Designing a nanobody against a Providencia fimbrial chaperone

An arginine stands out on this target, a fimbrial biogenesis chaperone from Providencia. It brings a positive charge to a patch of strands and loops rich in leucine, phenylalanine and proline.

Target sequence: MKKIFFSICICLFSISNISQASGISVGGTRFVYEENKREIDIPIFNSDKEKPFLIQSWVSPFNGEGKAPFIATPPLFRIEPDTNGSARISYIGEPINSNEEKIYLLNIKSIPPKNNSIENELQIIINSQFKLFFKVERY

Starting nanobody: QVQLVESGGGLVQAGGSLRLSCAASGSISSFKEMGWYRQAPGKQRELVAAIASSGYINYADSVKGRFTLSRDNAKNTVYLQMNSLKPEDTAVYYCNVWTLLDYWGQGTQVTVSS

Co-folded model of the target and the binder:
Amino acid sequence: MKKIFFSICICLFSISNISQASGISVGGTRFVYEENKREIDIPIFNSDKEKPFLIQSWVSPFNGEGKAPFIATPPLFRIEPDTNGSARISYIGEPINSNEEKIYLLNIKSIPPKNNSIENELQIIINSQFKLFFKVERY
Amino acid sequence: QVQLVESGGGLVQAGGSLRLSCAASGSISSFKEMGWYRQAPGKQRELVAAIASSGYINYADSVKGRFTLSRDNAKNTVYLQMNSLKPEDTAVYYCNVWTLLDYWGQGTQVTVSS
Repeated sequence: MKKIFFSICICLFSISNISQASGISVGGTRFVYEENKREIDIPIFNSDKEKPFLIQSWVSPFNGEGKAPFIATPPLFRIEPDTNGSARISYIGEPINSNEEKIYLLNIKSIPPKNNSIENELQIIINSQFKLFFKVERY
Repeated sequence: QVQLVESGGGLVQAGGSLRLSCAASGSISSFKEMGWYRQAPGKQRELVAAIASSGYINYADSVKGRFTLSRDNAKNTVYLQMNSLKPEDTAVYYCNVWTLLDYWGQGTQVTVSS
């Protein structure tokens, strides 16, 4: 019983920490966009000592279909090994006339290079999704 | 595979102009990102200008308004028009094309004298 419990605990910890297999991490687990802001910055970190990554960013509706009223700038960029970058998210929709908050999905896709000396190298592409809360401030 | 050959570098006075060219010797139709990076002595390589397959062009803040990235898909060539050059633009300029592989040119020297 003790040995089985210890094994289960180790597996649970490993599962909890595995969301970043690529060395790319995003500086937050949920993001808030306040209506009076021109933009928000999404910090992105490359902790891989050797590999650069291409980062693709976009905002989608919470139910995953259609277009969200946001633009990510730049929509695609390179992050060098052991460096940081950011994506800027800007609201481009109609002015808000209600106190209703909305939820969107922020997508951060990390694309590694393929090694040119290994034709059958496994390429792992990770698309991370985060809740983006559009907050209307009234009083 | 893809080989990248830069040309157009050289010595120029401050305020002058240069046009860099990068010719690719293989298919780059599947590119995700391509453009120019530069490295000055003792510094890390930095973005100058890159175009995504979507057509979006990302410029470094230090070159916005002075440099223009363009491409000629028929000739498999990417260009960097550099205007109002400053001594701090002195560097080796590298062409980069990211398809599935990350291709780099050998670099071309740009030297801007005061």

All structures and binding outcomes here are computed, not measured. Numbering runs sequentially along each chain and follows no antibody scheme. Each variant makes one replacement in the parent, meaning the best nanobody so far.

Q: Does threonine in place of Asp102, in CDR3, tend to improve or spoil binding?

A: It is predicted to spoil it badly. Aspartate forms a salt bridge with the target's Arg78, which neutral threonine cannot do. That loss may be why the variant has no reliable bound structure. Asp102 stays.

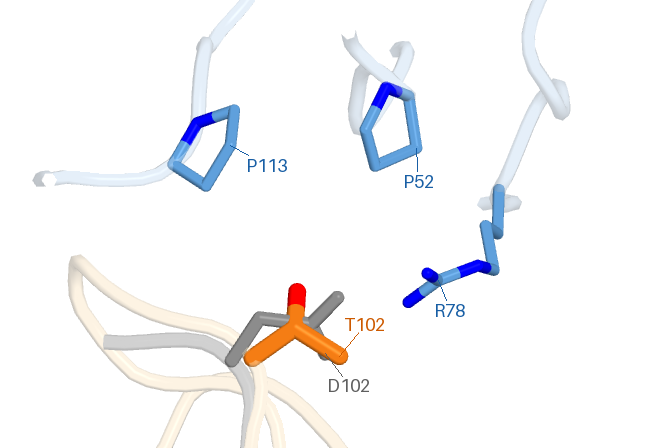
Threonine (orange) in place of Asp102 (gray), overlaid on the parent's pose, with target Pro52, Arg78 and Pro113 (blue). Each close-up shows one of several predicted models, with close polar atoms joined by dashes; the text follows the consensus of the predictions, so the two can differ.

Q: If the parent acquires isoleucine in place of Leu101, in CDR3, which way does binding move?

A: Far downward, by prediction. Leucine rests against the target's loop residues Lys114 and Asn116, whereas the variant cannot be placed with confidence. The two side chains are similarly hydrophobic, so shape probably matters here.

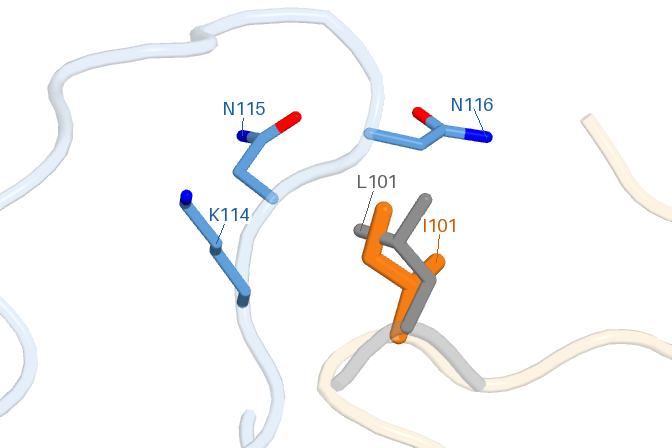
Isoleucine in place of Leu101, overlaid on the parent's pose, with target Lys114, Asn115 and Asn116.

Q: If we put phenylalanine in place of Trp98, in CDR3, do we lose affinity?

A: Yes, predicted affinity falls steeply. Tryptophan touches target Pro52, Phe53, Leu54, Arg78, Pro112 and Pro113. The variant finds no convincing position, perhaps because a smaller ring cannot span that surface.

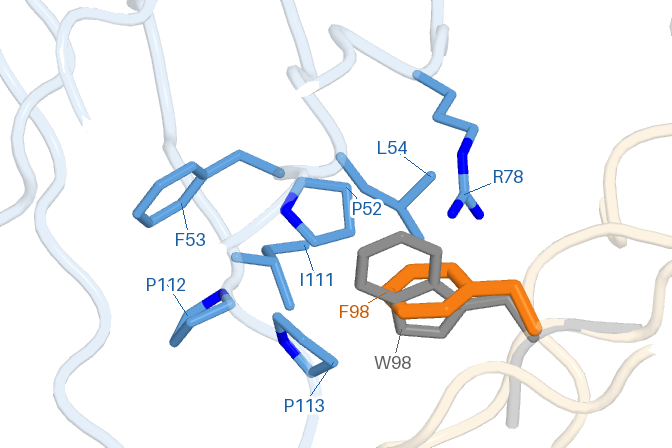
Phenylalanine in place of Trp98, overlaid on the parent's pose, with target Phe53, Leu54, Arg78 and Pro113.

Q: Does arginine in place of Tyr56, in CDR2, help or harm binding?

A: It greatly harms modelled binding. Tyrosine lies along target Thr73, Pro74 and Pro75, and with arginine the binding mode becomes uncertain. A long, charged side chain may suit this uncharged stretch poorly.

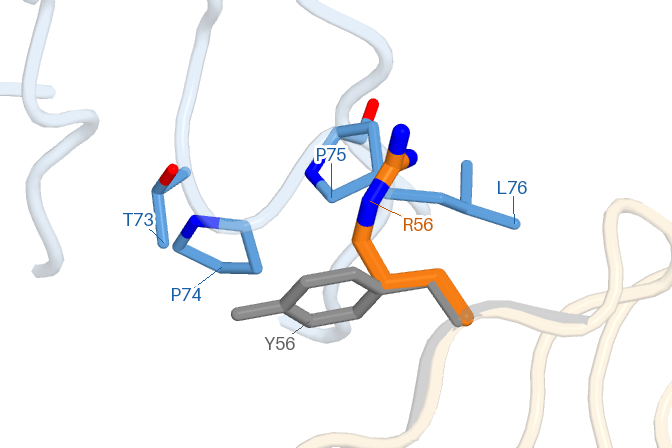
Arginine in place of Tyr56, overlaid on the parent's pose, with target Thr73, Pro74 and Pro75.

Q: Suppose the parent takes serine in place of Asp102. Where does binding go?

A: Sharply down, in the prediction, and no dependable complex emerges. Serine is small and polar, but it lacks the charge that pairs with target Arg78, a likely cause.

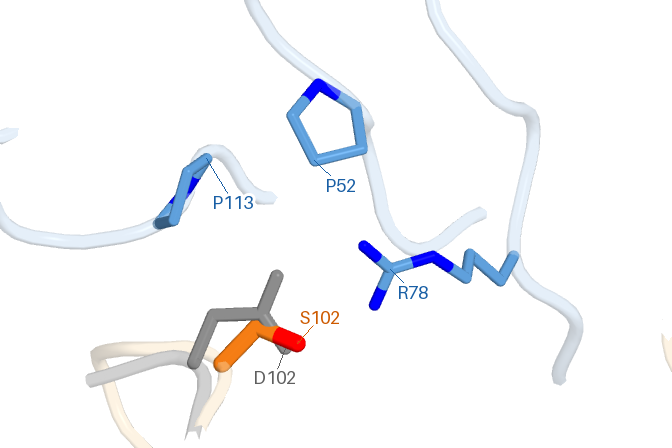
Serine in place of Asp102, overlaid on the parent's pose, with target Pro52, Arg78 and Pro113.

Q: Does aspartate in place of Leu100, in CDR3, cost affinity?

A: No, predicted affinity rises. Leucine makes a backbone-to-backbone hydrogen bond with target Lys114. Aspartate keeps that bond and also settles against the lysine. Its negative charge plausibly suits this positive neighbor, although no salt bridge appears. This variant becomes the parent.

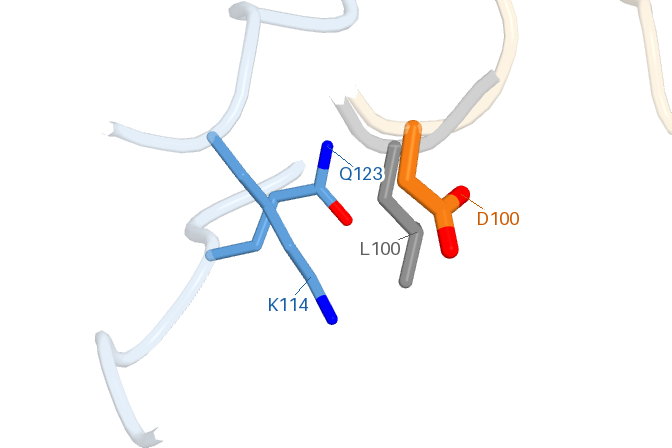
Aspartate in place of Leu100, with target Lys114 and Gln123.

Q: Is threonine in place of Tyr56 likely to improve or spoil binding?

A: It is expected to spoil it severely. The ring that meets target Thr73, Pro74 and Pro75 is gone, and the nanobody's placement becomes doubtful. Threonine branches close to the backbone and may fit awkwardly.

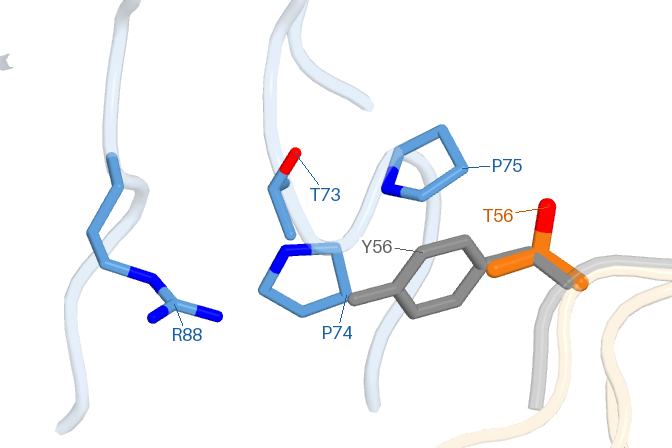
Threonine in place of Tyr56, overlaid on the parent's pose, with target Thr73, Pro74 and Pro75.

Q: With aspartate in place of Leu101, which direction does binding take?

A: Predicted binding plunges, leaving no trustworthy pose. Leucine's fit against target Lys114 and Asn116 seems to matter more than an opposite charge near the lysine. What helps at binder position 100 does not transfer next door.

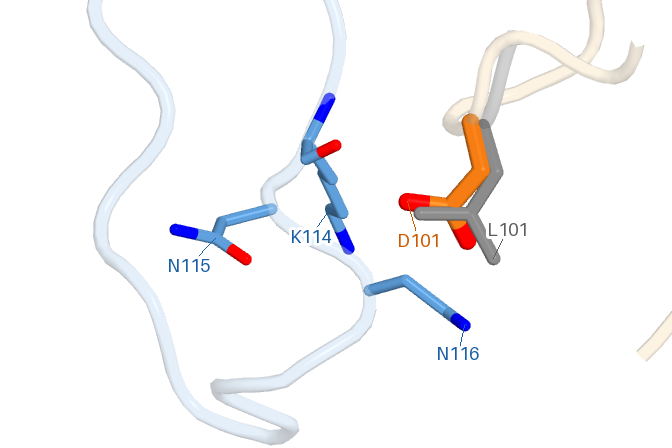
Aspartate in place of Leu101, overlaid on the parent's pose, with target Lys114 and Asn116.

Q: If we put tyrosine in place of Asp102, does affinity drop?

A: Yes, computed affinity drops a long way, and the complex is poorly defined. Tyrosine cannot form the salt bridge to target Arg78, and its bulk may crowd the site.

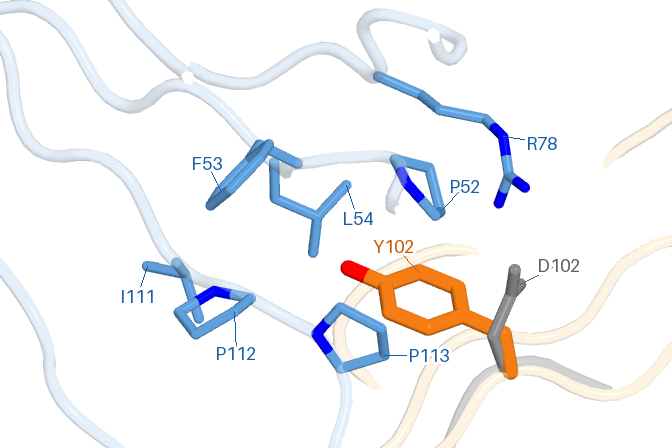
Tyrosine in place of Asp102, overlaid on the parent's pose, with target Pro52, Leu54, Arg78 and Pro113.

Q: Does glutamate in place of Asp102 strengthen or weaken binding?

A: It greatly weakens predicted binding. Glutamate keeps the negative charge, yet no credible bound arrangement results. The pairing with target Arg78 apparently depends on aspartate's shorter reach as well as its charge.

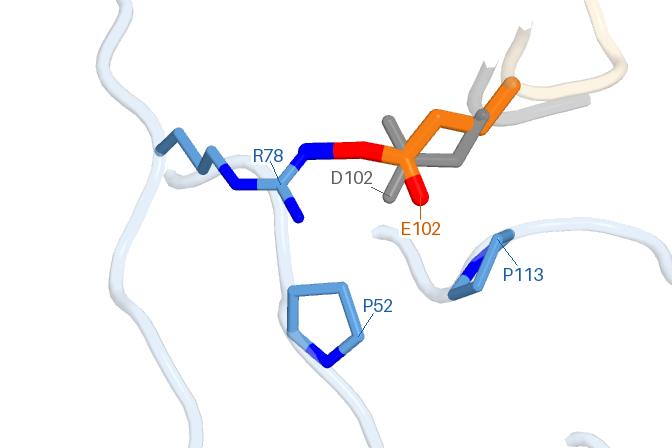
Glutamate in place of Asp102, with target Pro52, Arg78 and Pro113.

Q: If the parent acquires methionine in place of Asp100, how does binding shift?

A: Strongly downward, as modelled. The backbone hydrogen bond to target Lys114 survives, but aspartate's additional contact with that residue disappears. Methionine resembles the original leucine in this, suggesting that a short acid suits the spot better than a hydrophobic chain. Asp100 stays.

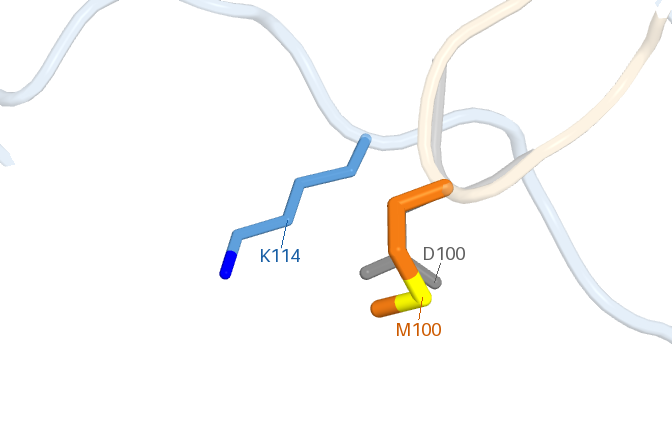
Methionine in place of Asp100, with target Lys114.

Q: Do we lose affinity with leucine in place of Glu33, in CDR1?

A: No, we are predicted to gain it. Glutamate touches only Leu54 on the target, while leucine also reaches Phe77 and Arg78. A nonpolar side chain of this size probably sits more comfortably on these largely hydrophobic strands, where burying a charge is costly. This variant, which retains Asp100, becomes the parent.

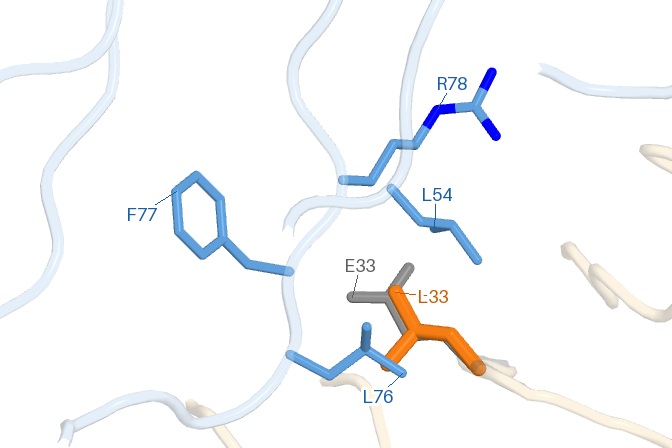
Leucine in place of Glu33, with target Leu54, Leu76, Phe77 and Arg78.

Q: Does asparagine in place of Tyr56 tend to improve or spoil binding?

A: It seems to do neither, as predicted binding is about level. Asparagine keeps contact with target Pro75 but gives up Thr73 and Pro74, so the ring appears dispensable in this parent. The contacts do not explain why arginine and threonine fare so much worse, though those variants come from earlier parents. Tyr56 stays.

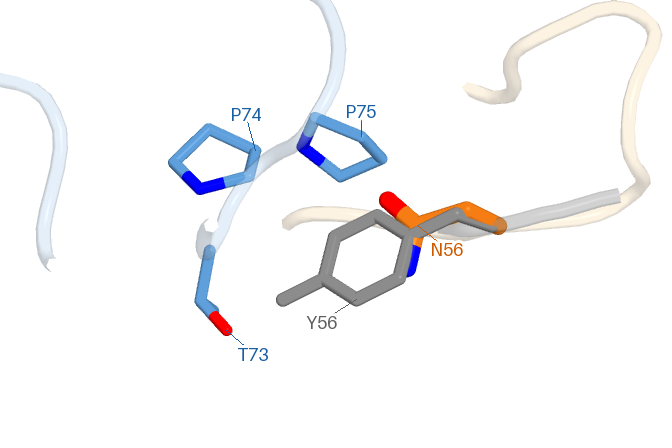
Asparagine in place of Tyr56, with target Thr73, Pro74 and Pro75.

Q: Suppose CDR2 carries tryptophan in place of Asn58. Which way does binding move?

A: Far downward, by prediction. Asparagine touches target Pro74, and tryptophan keeps that contact while adding Phe77. The contacts alone do not account for the loss, though the large ring may disturb the fit nearby.

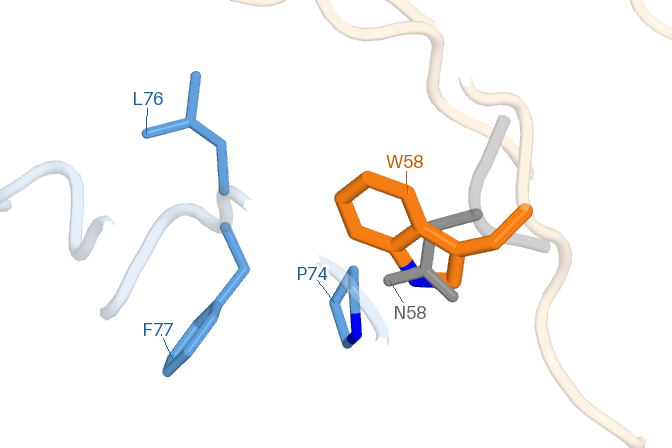
Tryptophan in place of Asn58, with target Pro74, Leu76 and Phe77.

Q: If we put asparagine in place of Leu33, does affinity suffer?

A: Yes, modelled affinity falls heavily. Contact with target Leu54 remains, but Phe77 and Arg78 are lost. Asparagine is close to leucine in size, so its polarity is the likely problem.

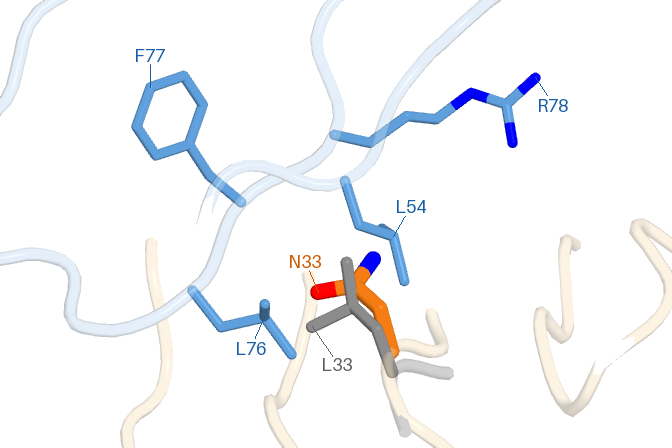
Asparagine in place of Leu33, with target Leu54, Phe77 and Arg78.

Q: Does phenylalanine in place of Leu33 help or hurt binding?

A: It is predicted to hurt it badly. Like leucine, it meets target Leu54, Phe77 and Arg78, so the contacts offer no explanation. The rigid ring may be too large to fit well.

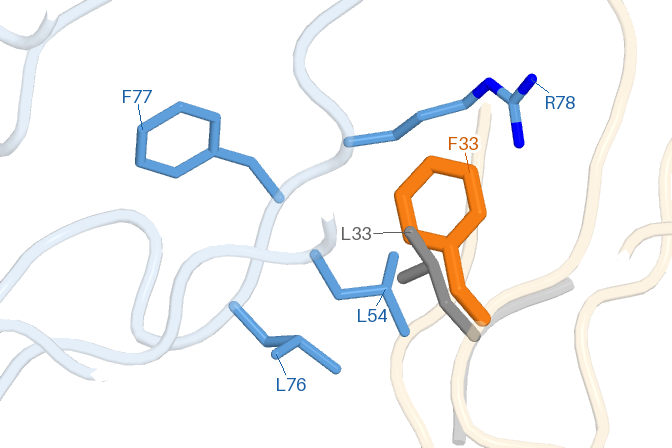
Phenylalanine in place of Leu33, with target Leu54, Phe77 and Arg78.

Q: If the parent takes methionine in place of Trp98, where does binding go?

A: A long way down, in the prediction. Methionine still touches target Leu54 and Pro113 but no longer reaches Pro52, Phe53, Arg78 or Pro112. Together with the phenylalanine variant at this position, that suggests the site needs tryptophan's broad, flat surface, and that being hydrophobic is not enough. Trp98 stays.

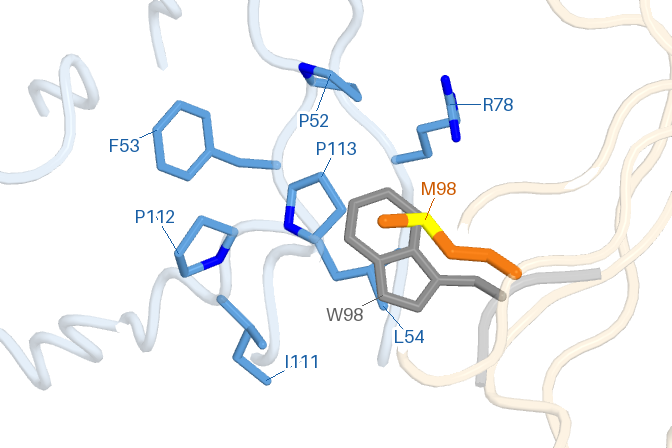
Methionine in place of Trp98, with target Pro52, Phe53, Leu54, Arg78, Pro112 and Pro113.

Q: If we put aspartate in place of Leu33, do we lose affinity?

A: Yes, computed affinity falls steeply, and the nanobody has no well-supported position. Leucine's contacts with target Leu54, Phe77 and Arg78 probably depend on nonpolar surface that a short acid cannot supply, even with an arginine nearby. Leu33 stays.

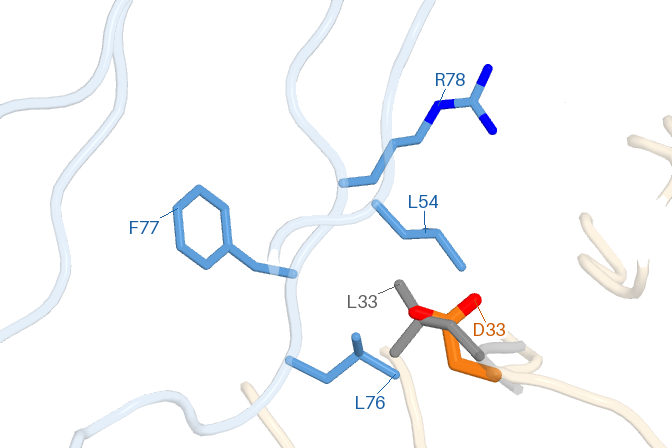
Aspartate in place of Leu33, overlaid on the parent's pose, with target Leu54, Phe77 and Arg78.

The best nanobody overall carries leucine in place of Glu33 and aspartate in place of Leu100. It is predicted to bind far better than the starting nanobody, and its interface is modelled with confidence.

Final nanobody: QVQLVESGGGLVQAGGSLRLSCAASGSISSFKLMGWYRQAPGKQRELVAAIASSGYINYADSVKGRFTLSRDNAKNTVYLQMNSLKPEDTAVYYCNVWTDLDYWGQGTQVTVSS

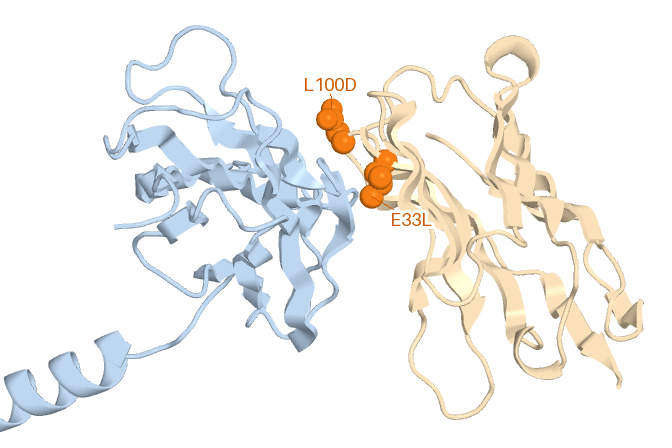
The whole final complex, with the target in pale blue, the nanobody in pale orange, and the nanobody's changed side chains, Leu33 and Asp100, as orange spheres.

Against this target, the predictions favor an interface built around its Arg78 and carried largely by the nanobody's CDR3. Binder position 102 wants aspartate for the salt bridge, and even glutamate is a poor substitute. Position 98 wants tryptophan to span the surface from target Phe53 and Leu54 to Pro112 and Pro113. Beside target Lys114, the preference is for a short acid at binder position 100 and for leucine, over isoleucine or aspartate, at 101.

Elsewhere on the nanobody, the predictions favor a medium-sized aliphatic side chain, leucine, at position 33, facing target Leu54, Phe77 and Arg78. The polar, acidic and aromatic alternatives tried there are best avoided. Along the target's Pro74 and Pro75, binder position 56 accepts tyrosine or asparagine but fares poorly with arginine or threonine, and position 58 prefers compact asparagine to bulky tryptophan, even though the larger side chain touches more of the target.